# A nanobody on the helical face of an ABM domain

Let's begin with the surface our binder covers. The target is an ABM domain-containing protein from Chloroflexota, and the site is mostly helical, with charged and polar side chains lying beside valines and aromatic rings. Every structure and binding outcome here comes from computation, so none should be taken as an experimental finding.

Here is the target: MPIYKTARFQVREDAIEIAKVAIETFVATVKAKEPKTLYYTSWQERDGPSRFLHHFAFEDEVAEQFHRETEWVQEFVSILYPTLVSDGVEFIDYIAVATTQR

And here is the starting nanobody: QVQLQESGGGLVQPGGSLRLSCAASGSNSSKNPMGWYRQVPGKERELVATILSSGRTRFADSARGRFTISRGNAKNTVYLQMNNLKPEDTAVYYCWSFSGDKYMTGTWGQGTQVTVSS

Here is the predicted structure of the unmutated complex.
Amino acid sequence: MPIYKTARFQVREDAIEIAKVAIETFVATVKAKEPKTLYYTSWQERDGPSRFLHHFAFEDEVAEQFHRETEWVQEFVSILYPTLVSDGVEFIDYIAVATTQR
Amino acid sequence: QVQLQESGGGLVQPGGSLRLSCAASGSNSSKNPMGWYRQVPGKERELVATILSSGRTRFADSARGRFTISRGNAKNTVYLQMNNLKPEDTAVYYCWSFSGDKYMTGTWGQGTQVTVSS
């Protein structure tokens, strides 16, 4: 059963570019090294550029656990988490209802 | 349920050295990535050094060449060796740890003061 998740967070305004660079490197690594991560997309809010939404999915719980334990996740969170404003990252799990994607 | 306790801060003269310790309580903490961040009053916390589960390390430019980070043999302790200290290194130093469990939790210590002054 696929695992669908979002991660929502806000960085300090002086850390937006640092965060974007870290995100680009991280997502490229996920694409190259995680064949069981079905997709991983990062969006920046247009009108609130310090706020981000990651939308991602795993093939199953084993793929999700693998993702969490990789060195590139460790590298990414060590850069990202110190830049966050006080609420941290909000993770939410979803059940798929419908999609236009095949 | 990781808890972090820093120690080793204090007053030191310019050019001196200090060794900060961070003890993590909670099981298998030695496998978690850990690091040191510092904060000067009125400014944001900034990276000093991190060490990954693999032992790979990362340093801020201001620390590179002067500081080293290592894990103790007792898997739950991380050290920051700070050499050739300068007045601009004066800050509160915080230990940080990340859990790779489903909660993806970052945990901060209470901080230890480092003051570099003559």
């Amino acid at each position: 059963m696929p695992i669908y998740k979002t991660a929502r967070f806000q960085v300090r305004e002086d850390a937006i570019e640092i965060a974007k660079v870290a995100i680009e490197t991280f997502v490229a690594t996920v694409k190259a090294k995680e064949p069981k991560t079905l997709y991983y997309t990062s969006w920046q809010e247009r009108d609130g550029p310090s706020r981000f939404l990651h939308h991602f999915a795993f093939e199953d719980e084993v793929a999700e656990q693998f993702h969490r334990e990789t060195e590139w996740v460790q590298e990414f969170v060590s850069i990202l988490y110190p830049t966050l404003v006080s609420d941290g990252v909000e993770f939410i799990d979803y059940i798929a209802v419908a999609t236009t994607q095949r | 349920q990781v808890q972090l306790q820093e120690s080793g801060g204090g007053l030191v003269q310019p050019g001196g050295s200090l060794r900060l310790s961070c003890a993590a309580s909670g099981s298998n903490s030695s496998k978690n990535p850990m690091g040191w961040y510092r904060q000067v009053p009125g400014k944001e916390r900034e990276l000093v050094a991190t060490i990954l589960s693999s032992g790979r390390t990362r340093f801020a430019d201001s620390a590179r060449g002067r500081f080293t980070i290592s894990r103790g043999n007792a898997k739950n302790t991380v050290y920051l060796q700070m050499n050739n200290l300068k007045p601009e290194d004066t800050a509160v130093y915080y230990c940080w740890s990340f859990s790779g469990d489903k909660y993806m939790t970052g945990t901060w210590g209470q901080g230890t003061q480092v003051t570099v002054s003559s």

Numbering runs sequentially along each chain, without an antibody scheme. Each variant is compared with its parent, the best design so far.

## CDR2 and its neighbours in CDR3

We start with S53R and F98D, which together are predicted to bind far worse. In the parent, binder S53 hydrogen-bonds to target Q74, and binder F98 rests against target V73, V77 and Y81. The variant finds no reliable placement. Either a bulky arginine or a charge on that hydrophobic patch could be responsible.

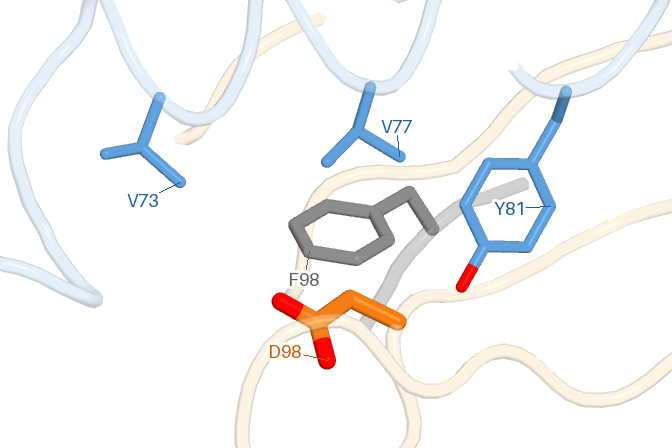
F98D beside target V73, V77 and Y81, with the old side chain in gray, the new one in orange and target residues in blue. Dashes in these pictures mark polar contacts in a single prediction; a bond that most other predictions lack is treated as absent in the text.

With T50W, predicted binding is also far worse. The binder's threonine only grazes target S78, and with tryptophan there the complex cannot be modelled with confidence. What looks like spare room may be too small for so large a ring.

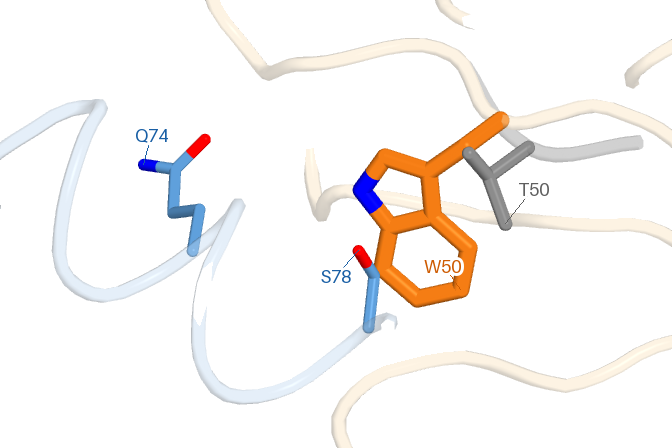
T50W with target Q74 and S78.

Next is S53L alone, predicted to bind far worse. The serine's hydrogen bonding to target Q74 gives way to an uncertain binding arrangement. Leucine is larger and has no hydroxyl, so I infer that this position needs something small and polar.

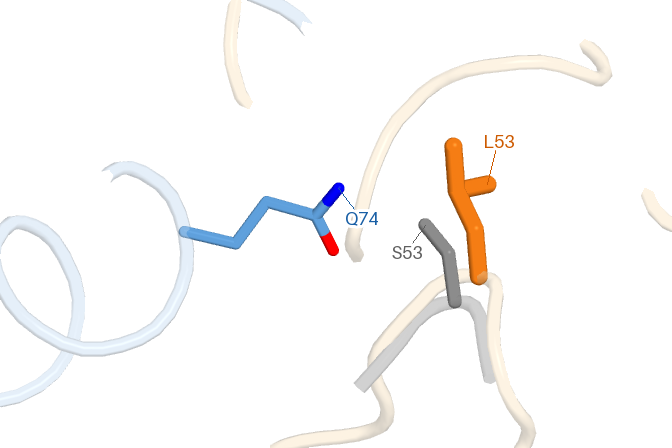
S53L with target Q74.

The pair S54N and G100P leaves predicted binding about the same. Asparagine keeps the serine's hydrogen bond to target E71. Proline preserves the backbone hydrogen bond to target R68 and adds contact with R68 and E69, while binder F98 trades target Y81 for Q74. We keep the parent.

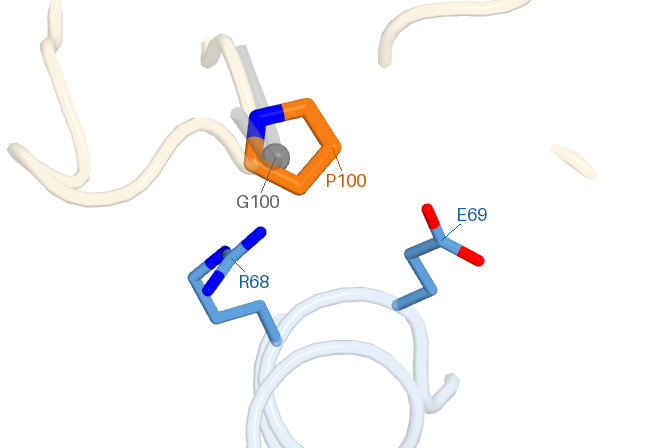
G100P with target R68 and E69.

Combine L52M with S54G, and the design is predicted to bind worse. Methionine extends the leucine's contact with target Q74 to E75 and S78. Glycine, however, drops the hydrogen bond to target E71, and binder F98 loses target V73. The missing bond is a plausible cause, though the edits are not tested separately.

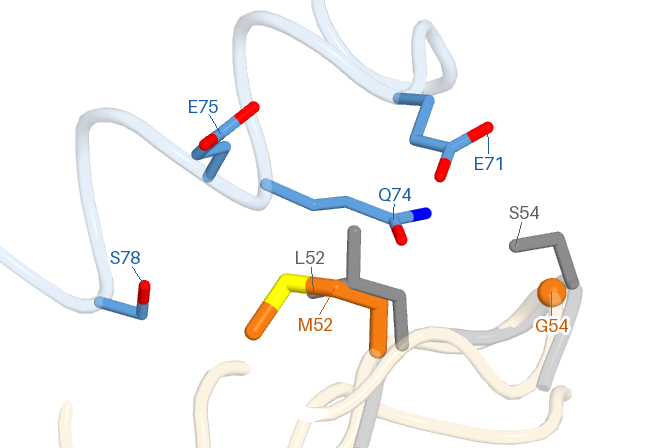
L52M and S54G with target E71, Q74, E75 and S78.

## CDR3 between target R68 and F91

F98Y makes essentially no difference to predicted binding. Tyrosine keeps target V77, exchanges V73 and Y81 for Q74, and hydrogen-bonds to the backbone of R68. Binder K102 also gains a salt bridge to target D93. The gains and losses seem to cancel, and the parent stays.

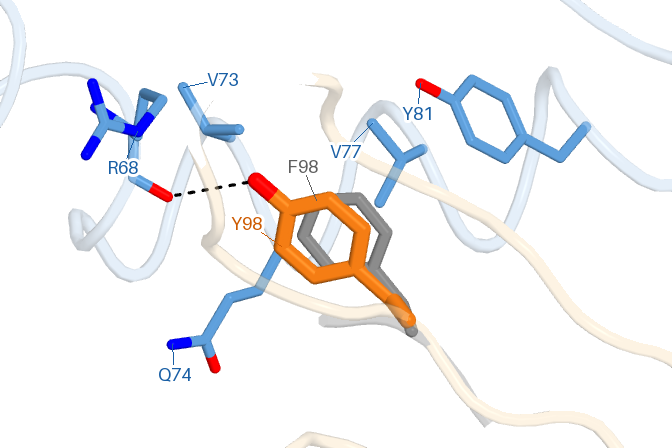
F98Y with target R68, V73, Q74, V77 and Y81.

M104S is predicted to bind far worse. The binder's methionine lies against target R68 and F91, and its backbone hydrogen-bonds to target Y81. With serine, no dependable complex emerges. Presumably the long nonpolar side chain fills a space that a short polar one leaves empty.

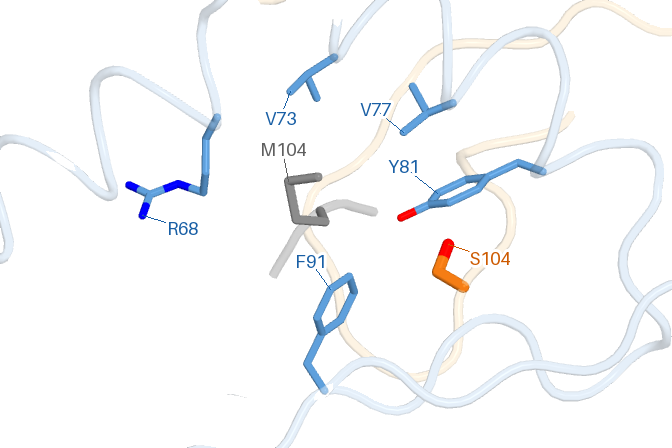
M104S, laid onto the parent's pose, with target R68, V73, V77, Y81 and F91.

Now D101N, for which predicted binding is far worse. Binder D101 makes a backbone hydrogen bond to target R68, which asparagine could in principle keep, yet the variant has no trustworthy placement. The contacts don't explain this, although the negative charge may help shape the loop or attract the arginine.

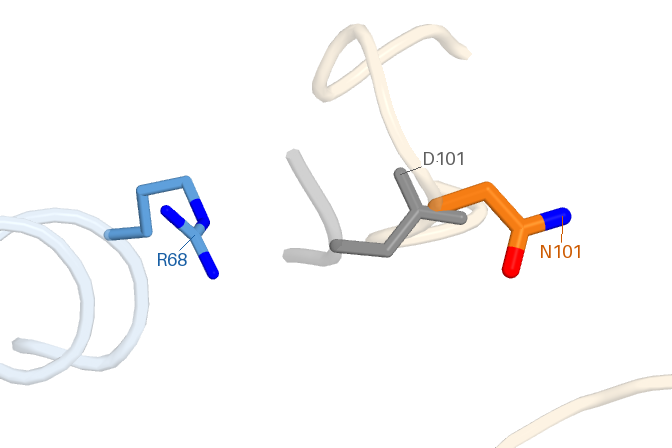
D101N, laid onto the parent's pose, with target R68.

## CDR1 and the edges of the site

P33A, in CDR1, is predicted to bind better. Alanine touches target Q74 just as proline does, but now binder F98 and the backbone of binder K31 also reach Q74, while binder W96 loses target Y81. Removing proline's rigid ring may let the loops settle around the glutamine. This variant becomes the parent.

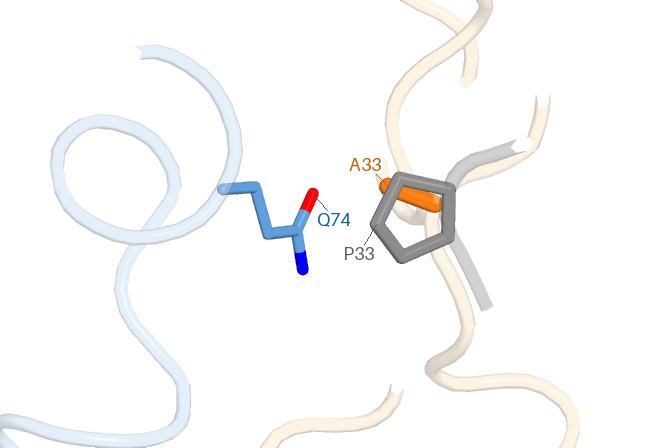
P33A with target Q74.

Adding R58K and G106Q gives a design that is predicted to bind better again. Lysine retains the arginine's salt bridge to target E75, with less packing. Glutamine leans on target Y81, which glycine scarcely reaches, and binder K31 gives up its bond to Q74. The added contact with the ring may help, but credit belongs to the pair, and both carry forward.

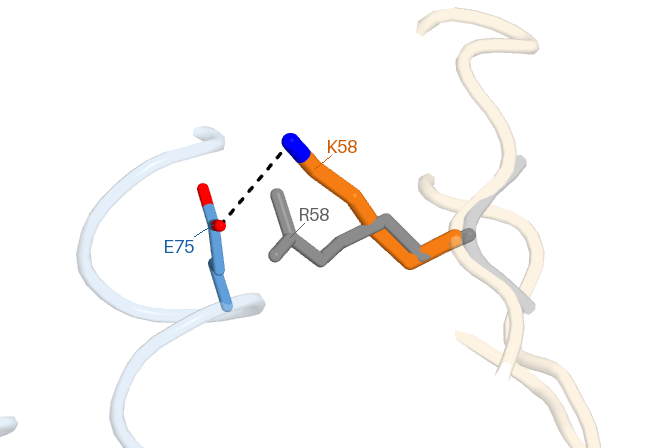
R58K with target E75.

## CDR3 over the target's valines

Together, F98I and G100D are predicted to bind far worse. Isoleucine holds target V77 and Y81 but loses the phenylalanine's contacts with V73 and Q74. Aspartate makes no lasting contact, so the glycine's backbone bond to target R68 goes, as does that of binder D101. Binder M104 shifts from target F91 to V73. The loop appears to rearrange, and either edit could drive that.

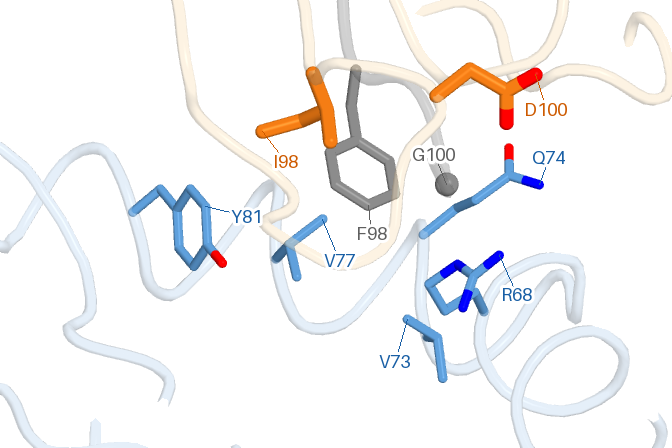
F98I and G100D with target R68, V73, Q74, V77 and Y81.

For F98M with Y103D, the prediction is likewise far worse binding. Methionine keeps target Q74 and V77 but misses V73 and Y81, and binder D101 loses its bond to target R68. Position 103 only brushes the target, as tyrosine or aspartate. Poorer coverage of the patch could matter, as could the added negative charge.

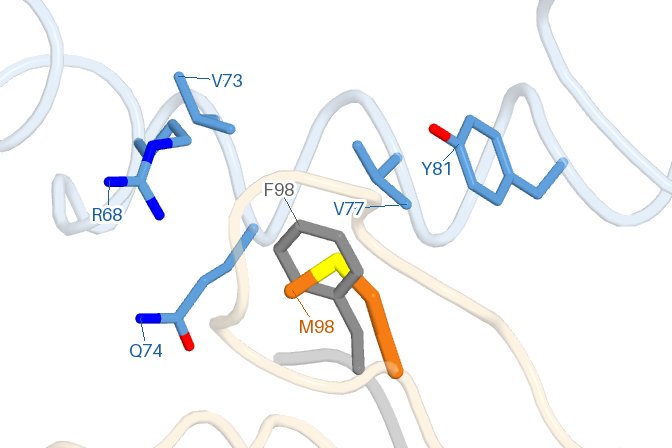
F98M with target R68, V73, Q74, V77 and Y81.

F98L on its own is predicted to bind far worse. Leucine retains target V77 and Y81 but lets go of V73 and Q74. Binder W96 also loses V77, and new contacts from binder K102 and M104 evidently don't compensate. Since tyrosine is tolerated here, the inference is that this patch needs a flat aromatic ring, and hydrophobicity alone is insufficient.

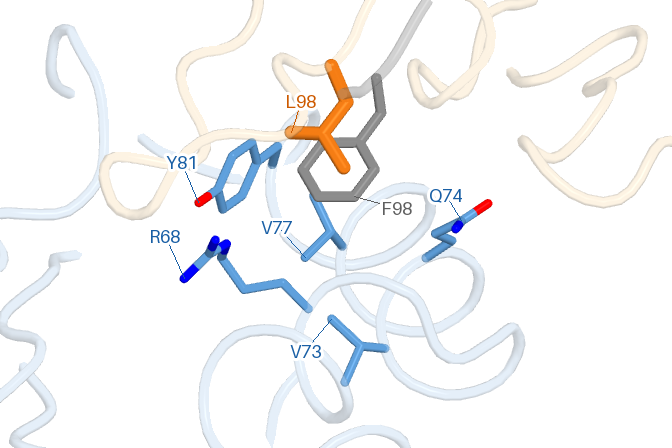
F98L with target R68, V73, Q74, V77 and Y81.

## The loops near target Q74, E69 and F91

With S53T and G100S, the nanobody is predicted to bind better. Threonine keeps the serine's hydrogen bonds to target Q74 and adds packing, plausibly through its methyl group. Serine at 100 keeps the backbone bond to target R68 and touches E69, while binder Q106 gains a hydrogen bond to the backbone of target Y81. These small additions preserve the existing polar contacts. We can't divide the credit, and both enter the parent.

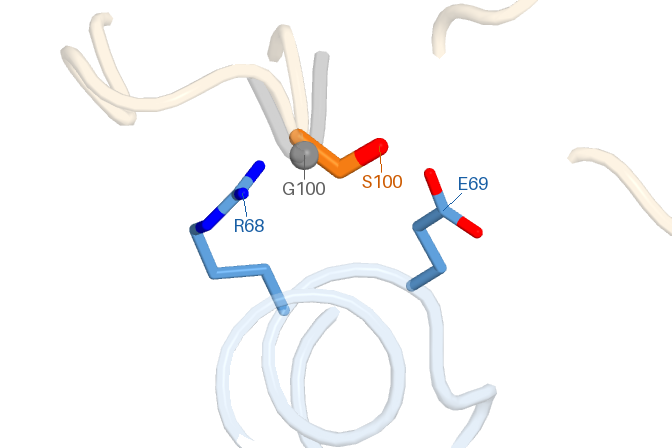
G100S with target R68 and E69.

Y103R is predicted to bind better, and we carry it forward. Tyrosine and arginine both merely skim target F91, so direct contacts don't account for the gain. A positive charge might suit this rather acidic target at longer range, but that is conjecture.

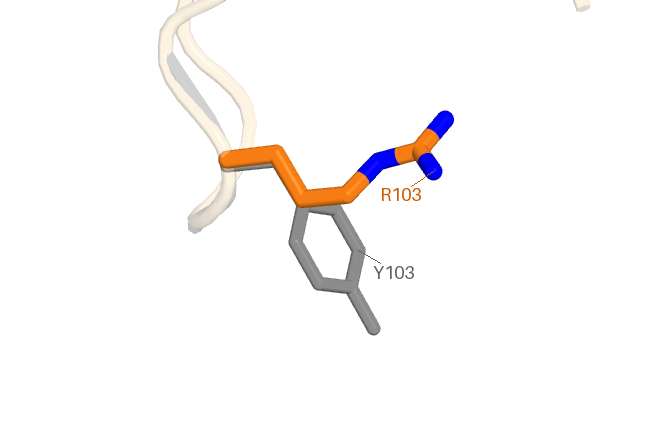
Y103R, with no target residue close enough to be drawn.

At the same position, R103P is predicted to bind worse. Proline is as marginal a neighbour of target F91 as arginine, but binder M104 loses its backbone bond to target Y81 and picks up V73. Binder K102 forms a salt bridge with target D93 while approaching the like-charged target K5. Proline may bend the loop unfavorably, besides removing the charge.

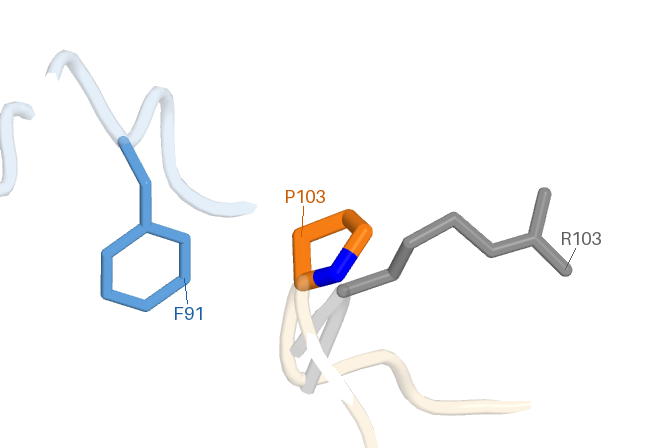
R103P with target F91.

Then S100Y, which is predicted to bind far worse. The backbone bond to target R68 survives, but tyrosine leaves the serine's partner E69 for target V73, Q74 and V77. Binder F98 loses V73 and Q74, and binder A33 loses Q74. The new ring seems to compete for a surface its neighbours already cover.

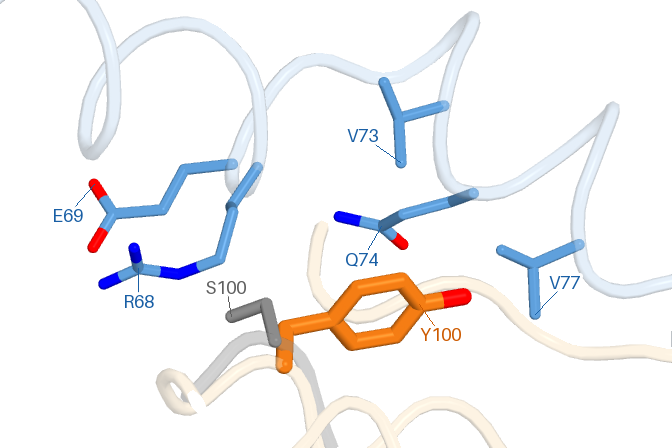
S100Y with target R68, E69, V73, Q74 and V77.

## The interface as a whole

The best design carries P33A, S53T, R58K, G100S, Y103R and G106Q. It is predicted to bind far better than the starting nanobody, with a confidently modelled interface.

Here is its sequence: QVQLQESGGGLVQPGGSLRLSCAASGSNSSKNAMGWYRQVPGKERELVATILTSGRTKFADSARGRFTISRGNAKNTVYLQMNNLKPEDTAVYYCWSFSSDKRMTQTWGQGTQVTVSS

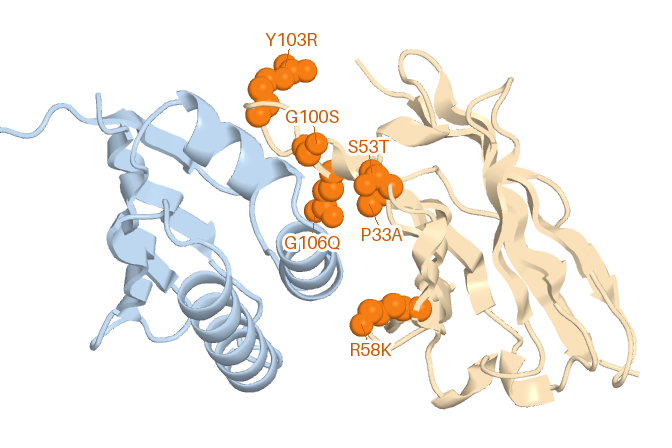
The final complex, with the target in pale blue, the binder in pale orange and the side chains that differ from the start as orange spheres.

So what does this target want? The predictions favor an aromatic ring at binder position 98, over target V73, V77 and Y81, and a long nonpolar methionine at 104, against target R68 and F91. Around target Q74, they favor alanine at binder 33 and a small hydroxyl-bearing side chain at 53. Binder 54 appears to need a hydrogen-bonding partner for target E71, and 100 a compact residue that preserves the backbone bond to R68.

Aspartate at binder 101 and arginine at 103 are favored for reasons the contacts leave open. Glutamine at 106 meets target Y81, though it is tested only alongside lysine at 58. Binder Y37, E44, R56, W96 and W108 also contact the target, but no variant probes them.

The predictions argue against bulk at binder positions 50, 53 and 100, a nonaromatic residue at 98, serine at 104, asparagine at 101 and proline at 103. Above all, they favor modest additions that leave neighbouring contacts in place.